# Interface mutations in a minibinder against a Lotharella eL8-family protein

The starting design is a helical minibinder of 79 residues, modelled against a ribosomal protein eL8/eL30/eS12/Gadd45 domain-containing protein from Lotharella.

Target sequence: MVSKSASLKMSSALKKKIIMSINENIHKKKTIIGKKNVLKKLCDKKIDTIIACNNIPVYLKIQLRLYSKLYGVKLIEFDGDNIELAIACNLGFRVTVISILR

Starting binder sequence: DKEKVIKIVLDELLFRFLETSRRYRGMKGFEELEEEFDQVLEEYADEFFENPKLNPVRHGQRFHRDLMKIVRRHKRKQQ

Computed backbone of the complex, before any changes:
Amino acid sequence: MVSKSASLKMSSALKKKIIMSINENIHKKKTIIGKKNVLKKLCDKKIDTIIACNNIPVYLKIQLRLYSKLYGVKLIEFDGDNIELAIACNLGFRVTVISILR
Amino acid sequence: DKEKVIKIVLDELLFRFLETSRRYRGMKGFEELEEEFDQVLEEYADEFFENPKLNPVRHGQRFHRDLMKIVRRHKRKQQ
């Protein structure tokens, strides 16, 4: 039987820490949710971290990498798709991009 | 200045990717072609992230040439 851990990009422990951080910041009202909203807010320099799901188009992945580098923002690629990210955040809709404010 | 260079790279890579994809979207086998486009886009973005002093206009022109190589190869398969 082939080990499942050999194909993972992110440890289970790290994934849980990221989810906990997102939920803490949702509770504190320090999140912006949605690709369009996050991209708009990047120029205001109030974003600390962006979390993106793993099934975004490559175009968006590159756009987020460039803008994150441009504005000095931490970019985290979440090890889960847009459905899994939504479930982790207790949202009733699919989520591709979430940011955490400073 | 780094901000200006990053914006130029973004404009060159993303513009050429989007325009080339739009132009050939109706082509037979476009889904396979777009997967190859995605691979080349990621390679060129990674090259910039590793070597940010590269010339962004020349880099974008090379990217476009590589996209067109993919298009020509797919057209030959459909002859």
């Amino acid at each position: 039987m082939v080990s499942k851990s050999a194909s993972l990009k992110m440890s289970s422990a790290l994934k849980k820490k990221i989810i906990m951080s997102i939920n803490e910041n949702i509770h504190k009202k320090k999140t912006i949710i949605g690709k369009k909203n996050v991209l708009k807010k990047l120029c205001d320099k109030k974003i600390d971290t962006i979390i993106a799901c793993n099934n975004i188009p490559v175009y968006l992945k590159i756009q987020l990498r460039l803008y994150s580098k441009l504005y000095g923002v931490k970019l985290i690629e979440f090890d889960g798709d847009n459905i899994e990210l939504a479930i982790a955040c207790n949202l009733g809709f699919r989520v591709t991009v979430i940011s955490i404010l400073r | 200045d780094k901000e200006k260079v990053i914006k130029i790279v973004l404009d060159e890579l993303l513009f050429r990717f989007l325009e080339t994809s739009r132009r050939y979207r109706g082509m037979k086998g476009f889904e396979e072609l777009e997967e190859e486009f995605d691979q080349v886009l990621e390679e060129y973005a990674d090259e910039f992230f590793e070597n940010p002093k590269l010339n962004p206009v020349r880099h974008g022109q090379r990217f476009h040439r590589d996209l067109m190589k993919i298009v020509r190869r797919h057209k030959r398969k459909q002859q």

Two binder helices lie against a helical stretch of the target. From helix 1, binder E3, I6 and K7 gather around target L70, while L10 meets target L66, L14 meets target I62 and Q63, and F17 and L18 rest on target Y59. From helix 2, binder D38 touches target V58, L41 touches target I62, and F49 covers target L66 and K69.

All structures and outcomes here are computed predictions about the interface, with nothing measured experimentally. Each design is made from the best so far, called the working design, and compared with it.

## The contact faces of helices 1 and 2

The aromatic-to-acid mutation F17D in the binder is predicted to weaken binding to the target. F17 on helix 1 lies against target Y59, whereas the aspartate variant cannot be placed with confidence. A short, charged side chain is probably a poor substitute for a ring next to tyrosine.

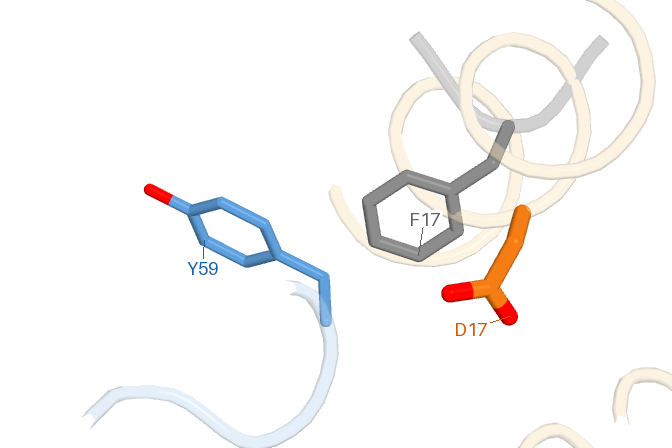
F17D beside target Y59, with the old side chain in gray, the new one in orange and the target residue in blue. Each close-up shows one of several predicted models, with close polar atoms joined by dashes; the text follows the consensus of the predictions, so the two can differ.

Computed against the working design, L41R is negative for binding. L41 on helix 2 makes a nonpolar contact with target I62, and no reliable arrangement emerges with arginine. The likely cost is bringing a long, charged group into a hydrophobic part of the interface.

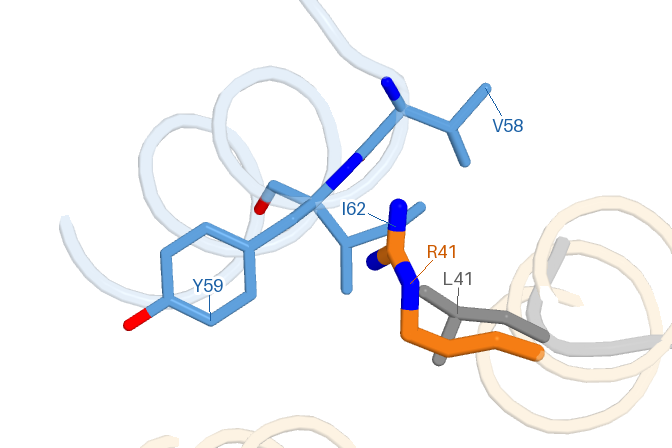
L41R with target V58, Y59 and I62.

For the F49P variant, predicted affinity stays about level. Proline loses the contacts that F49 makes from helix 2 with target L66 and K69. The binder also shifts, separating its E3 and K7 from target L70 and its F17 from target Y59. The contacts do not explain why these losses cost so little, and the mutation is not kept.

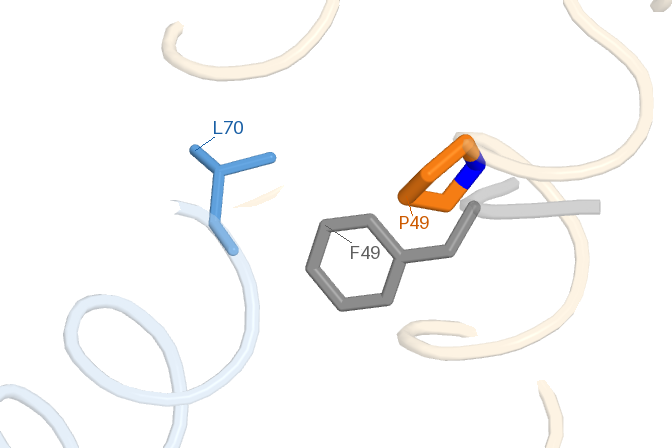
F49P with target L70, the old binder overlaid on the new pose.

The enlarging mutation A45L in the binder weakens modelled binding. A45 on helix 2 has no stable target contact at this stage, and the leucine variant has no dependable placement. There may be too little room here for a branched side chain.

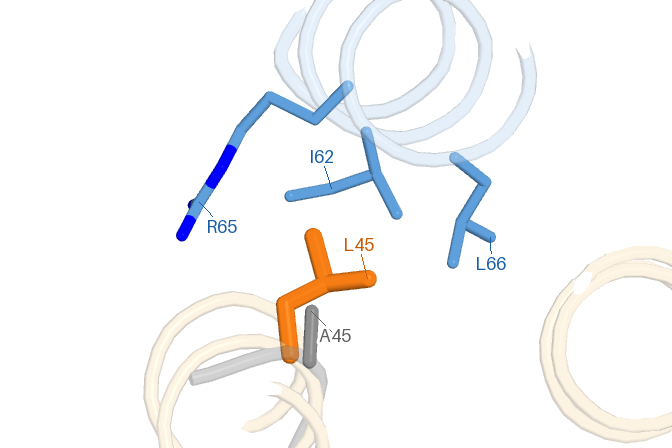
A45L with target I62, R65 and L66.

Compared with the working design, K7N has a negative computed effect on binding. K7 on helix 1 leans on target L70, and the position of the mutant binder is uncertain. Lysine can pack through the hydrocarbon part of its side chain, which the shorter, polar asparagine may be unable to match.

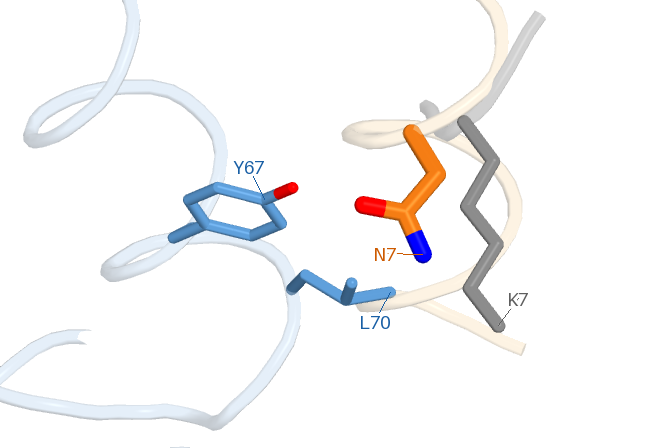
K7N with target Y67 and L70.

For the A45M variant, expected affinity falls. An alanine without a steady partner again gives way to a larger residue, and again the complex is poorly defined. Methionine is more flexible than leucine, so their shared outcome suggests that size is the difficulty.

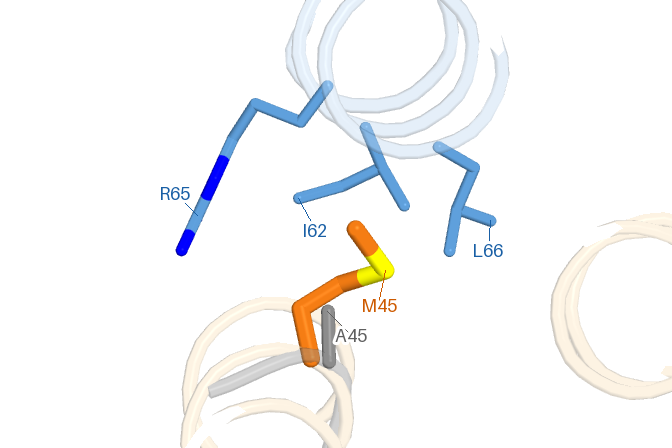
A45M with target I62, R65 and L66.

The acid-to-aliphatic mutation E42L in the binder is predicted to strengthen binding. E42 on helix 2 only grazes target K61, I62 and R65, and leucine similarly brushes target R65 and L66. Such light contacts explain little, although a nonpolar, helix-favoring residue may suit the edge of this hydrophobic patch. The E42L variant becomes the working design.

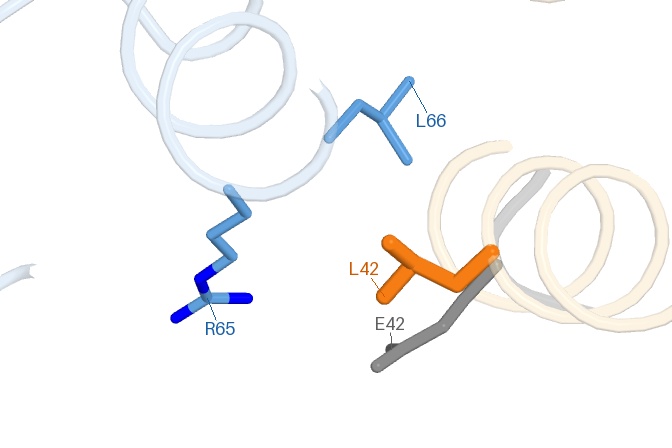
E42L with target R65 and L66.

## The binder's N-terminus and the surface around target L66 and L70

Computed against this working design, K2R is unfavorable for binding. K2, at the start of helix 1, has no persistent target contact, and the arginine variant cannot be positioned reliably. Both residues are positively charged, and the contacts offer no explanation.

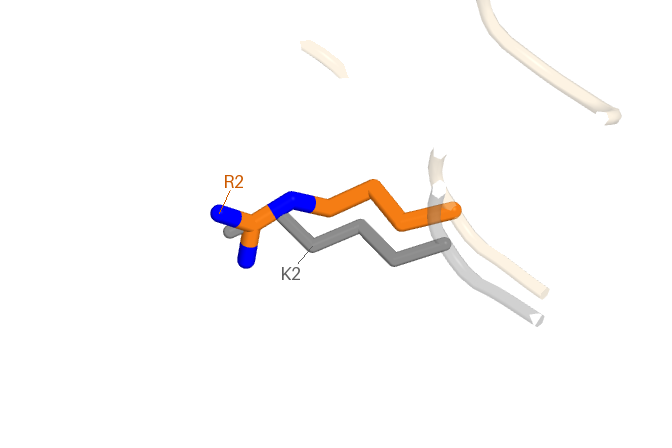
K2R, with no target residue near enough to be drawn.

For the A45G variant, predicted affinity falls sharply. With E42L in place, binder A45 sits against target L66, while the glycine variant yields no trustworthy complex. Glycine removes the contacting methyl group and tends to loosen helices. Together with the leucine and methionine results, this suggests a site sized for alanine.

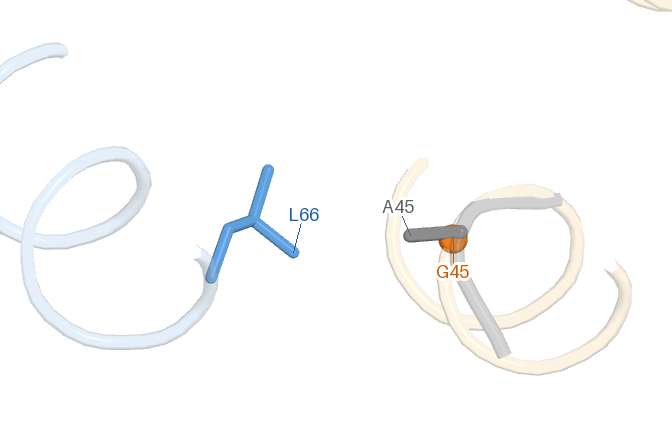
A45G with target L66.

The charge-removing mutation E3L in the binder weakens predicted binding. E3 on helix 1 now forms a salt bridge with target K45 and lies against target L70 and Y71. Leucine cannot form that bridge, which may matter in this background, but the variant's placement is too uncertain to tell.

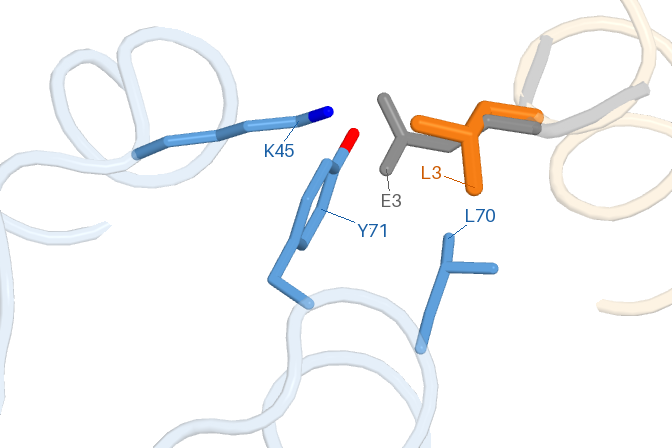
E3L with target K45, L70 and Y71.

Set against the working design, E3F+D11V+D38L+F49Q is computed to be strongly negative for binding. Beforehand, binder E3 pairs with target K45, D11 on helix 1 hydrogen-bonds to target Y67, D38 touches target I62, and F49 covers target K69 and L70. Afterwards, no arrangement is credible. Three acids and a contacting ring are replaced together, so the loss cannot be assigned to one mutation.

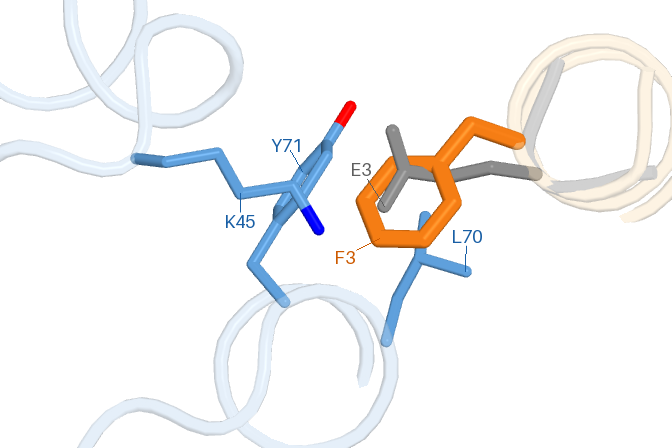
E3F with target K45, L70 and Y71.

## The interface around target Y59, K61 and I62

For the S21L variant, modelled affinity drops steeply. S21 lies late in helix 1 without a regular target partner, and the leucine variant has no well-defined position on the target. The contacts leave this large effect unexplained.

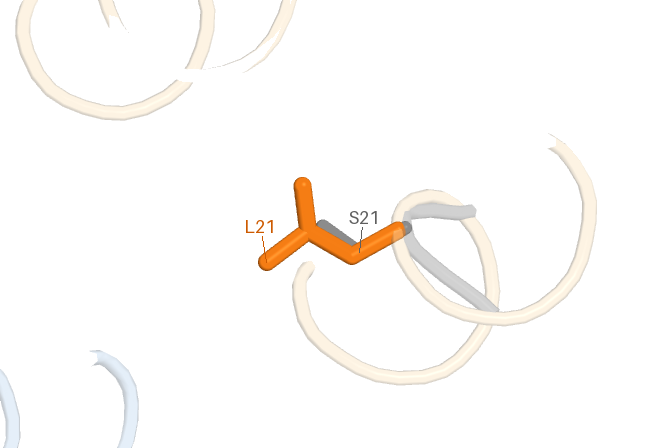
S21L, with no target residue close enough to show.

The acid-lengthening mutation D38E in the binder is predicted to strengthen binding greatly. D38 on helix 2 touches target I62, and glutamate keeps that contact while adding a salt bridge to target K61. The extra methylene apparently lets the same charge reach the lysine. The working design now carries E42L+D38E.

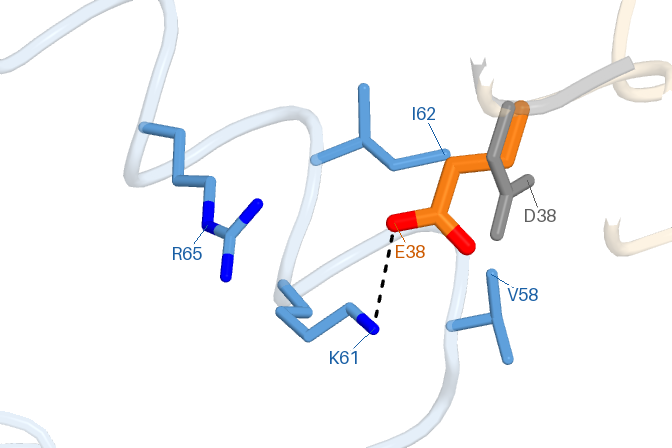
D38E with target V58, K61, I62 and R65.

## The length of the two-helix interface

Computed against the updated working design, E3A+L14I+L18F+D46E is highly unfavorable for binding. Binder A3 only skims target C43, giving up target K45, L70 and Y71. On helix 2, D46E trades a salt bridge with target K69 for contact with target L70. L14I keeps target Q63 but exchanges I62 for Y59 and L66, and L18F reaches target V58 as well as Y59.

The whole binder moves. Its I6 and K7 leave target L70, its L10 switches from target L66 to Y67, and its L42 and F49 pick up target K69 and Y71, respectively. The two lost salt bridges may have helped hold the helices in register, though this design does not isolate their role.

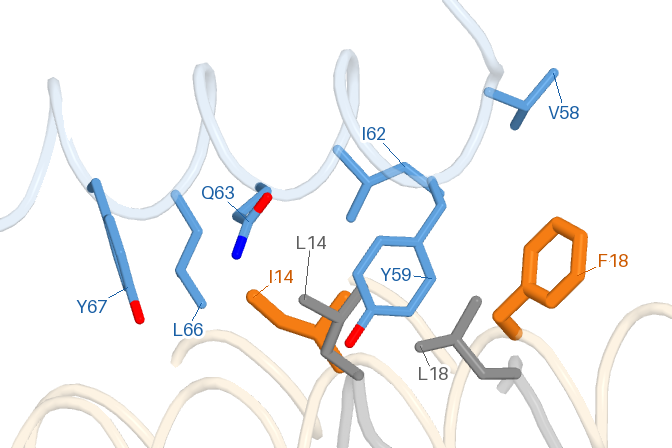
L14I and L18F with target V58, Y59, I62, Q63, L66 and Y67.

For the I6A+D11S+E34S+F49Y variant, expected affinity falls a long way. In the working design, binder I6 meets target L70, D11 hydrogen-bonds to target Y67, E34 on helix 2 grazes target V58, and F49 covers target K69 and L70. The variant cannot be placed with any assurance. Shortening three side chains plausibly removes useful contacts, but their effects cannot be separated from that of the added tyrosine hydroxyl.

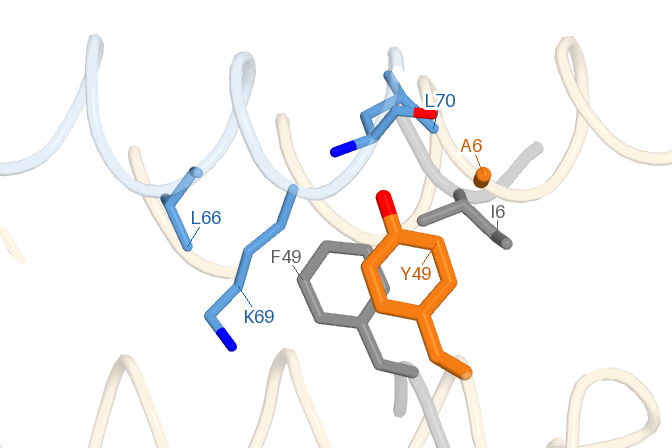
F49Y and I6A with target L66, K69 and L70.

The aliphatic-to-aromatic mutation L14F in the binder weakens modelled binding. Phenylalanine keeps the leucine's contacts with target I62 and Q63 and adds target Y59 and L66, while binder L10 gains target Y67. Broader contact does not account for a worse outcome, although the rigid ring may fit the middle of the interface less comfortably.

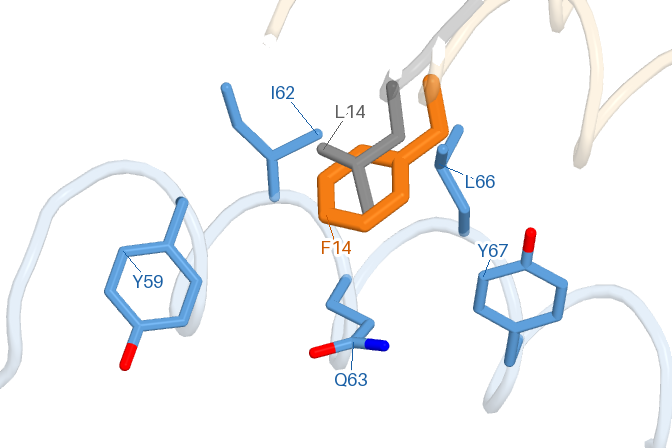
L14F with target Y59, I62, Q63, L66 and Y67.

Relative to the working design, the computed outcome of L18G+G26H+F49M+R62D is roughly flat. Binder G18 retains only a trace of the contact with target Y59, and M49 keeps target K69 but loses L70. Binder positions 26, in a loop, and 62, in helix 3, have no lasting target contact before or after, while binder L41 gains target L66. The mutations may be individually mild or may offset one another, and the design is not adopted.

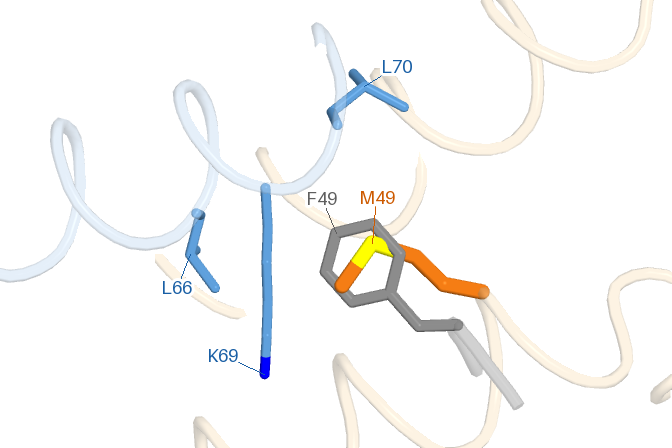
F49M with target L66, K69 and L70.

For the F49Q variant, predicted affinity falls. Where phenylalanine lies against target K69 and L70, glutamine hardly reaches either, and a new contact between binder L41 and target L66 does not compensate. Lost nonpolar packing is a plausible cause in this pose. The ring is not always required, however, given the level results with proline in a shifted pose and methionine in a combination.

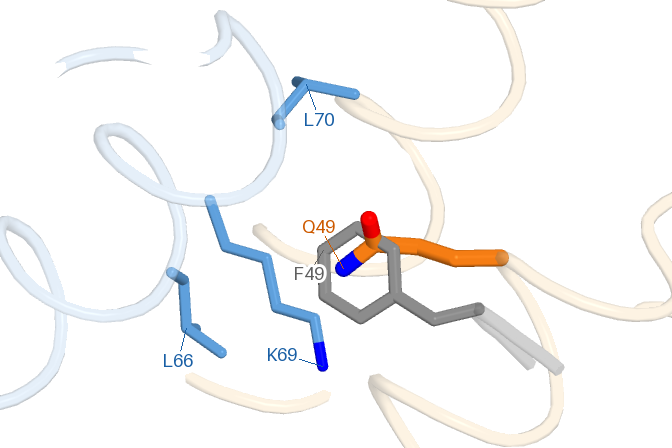
F49Q with target L66, K69 and L70.

The combined mutation D1S+E3L+L18G+L41I in the binder is predicted to strengthen binding. Binder position 1, in the terminal loop, remains without a stable partner. L3 loses the bridge to target K45 but stays against target L70 and Y71, and G18 only brushes target Y59. Binder I41 contacts target L66 as well as I62, and binder L14 gains target Y67.

Better central packing may be responsible, but no single mutation can take the credit. E3L is unfavorable alone in an earlier background, so its cost is either outweighed here or dependent on context. All four mutations are carried forward.

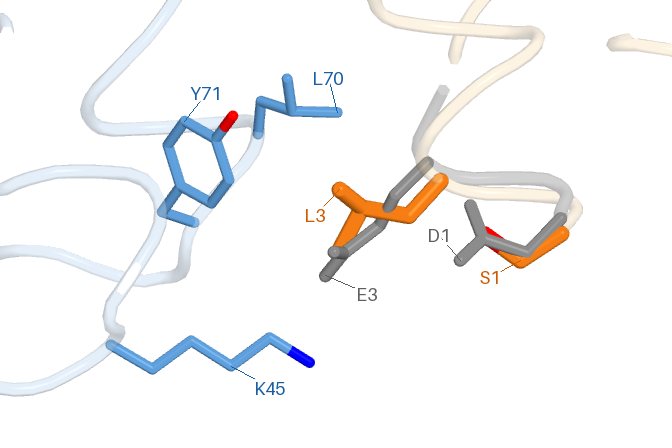
E3L and D1S with target K45, L70 and Y71.

## The complete interface

The best design overall is D1S+E3L+L18G+D38E+L41I+E42L. Its predicted binding is far better than that of the starting design, and its interface is modelled with confidence.

Final binder sequence: SKLKVIKIVLDELLFRFGETSRRYRGMKGFEELEEEFEQVILEYADEFFENPKLNPVRHGQRFHRDLMKIVRRHKRKQQ

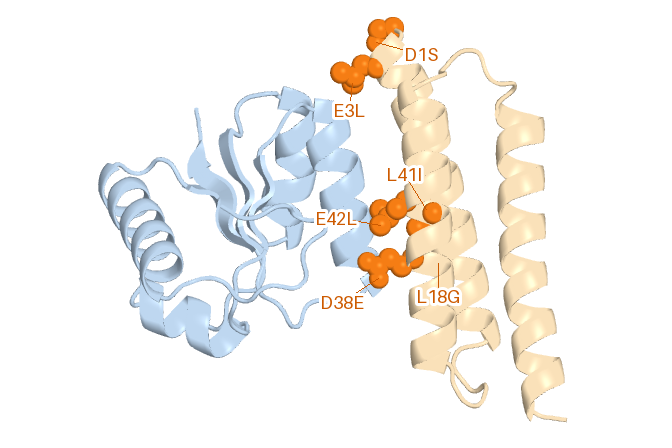
The final complex, with the target in pale blue, the binder in pale orange and the side chains that differ from the start as orange spheres.

The predictions favor a closely fitted nonpolar face along the target's V58 to Y71 stretch. On binder helix 1, L3, I6, K7 and L10 surround target L70, L14 spans target Y59, I62, Q63, L66 and Y67, and the F17 ring covers target V58, Y59 and I62. On helix 2, I41 and A45 meet target L66, E34 rests on target V58, and F49 covers target K69 and L70. Leucine is preferred to glutamate at binder position 42 despite making little direct contact.

Around this face, the models favor acids that can reach polar partners. Binder E38 bridges to target K61 and R65, D46 bridges to target K69, and D11 hydrogen-bonds to target Y67. Of these, only position 38 is tested alone, and glutamate there is much better than aspartate.

The predictions disfavor aspartate at binder position 17, arginine at 41, and the polar amides asparagine at 7 and glutamine at 49. They also argue against adding bulk simply to gain contact: position 14 does better with leucine than with phenylalanine, and position 45 does better with alanine than with any larger or smaller residue tried.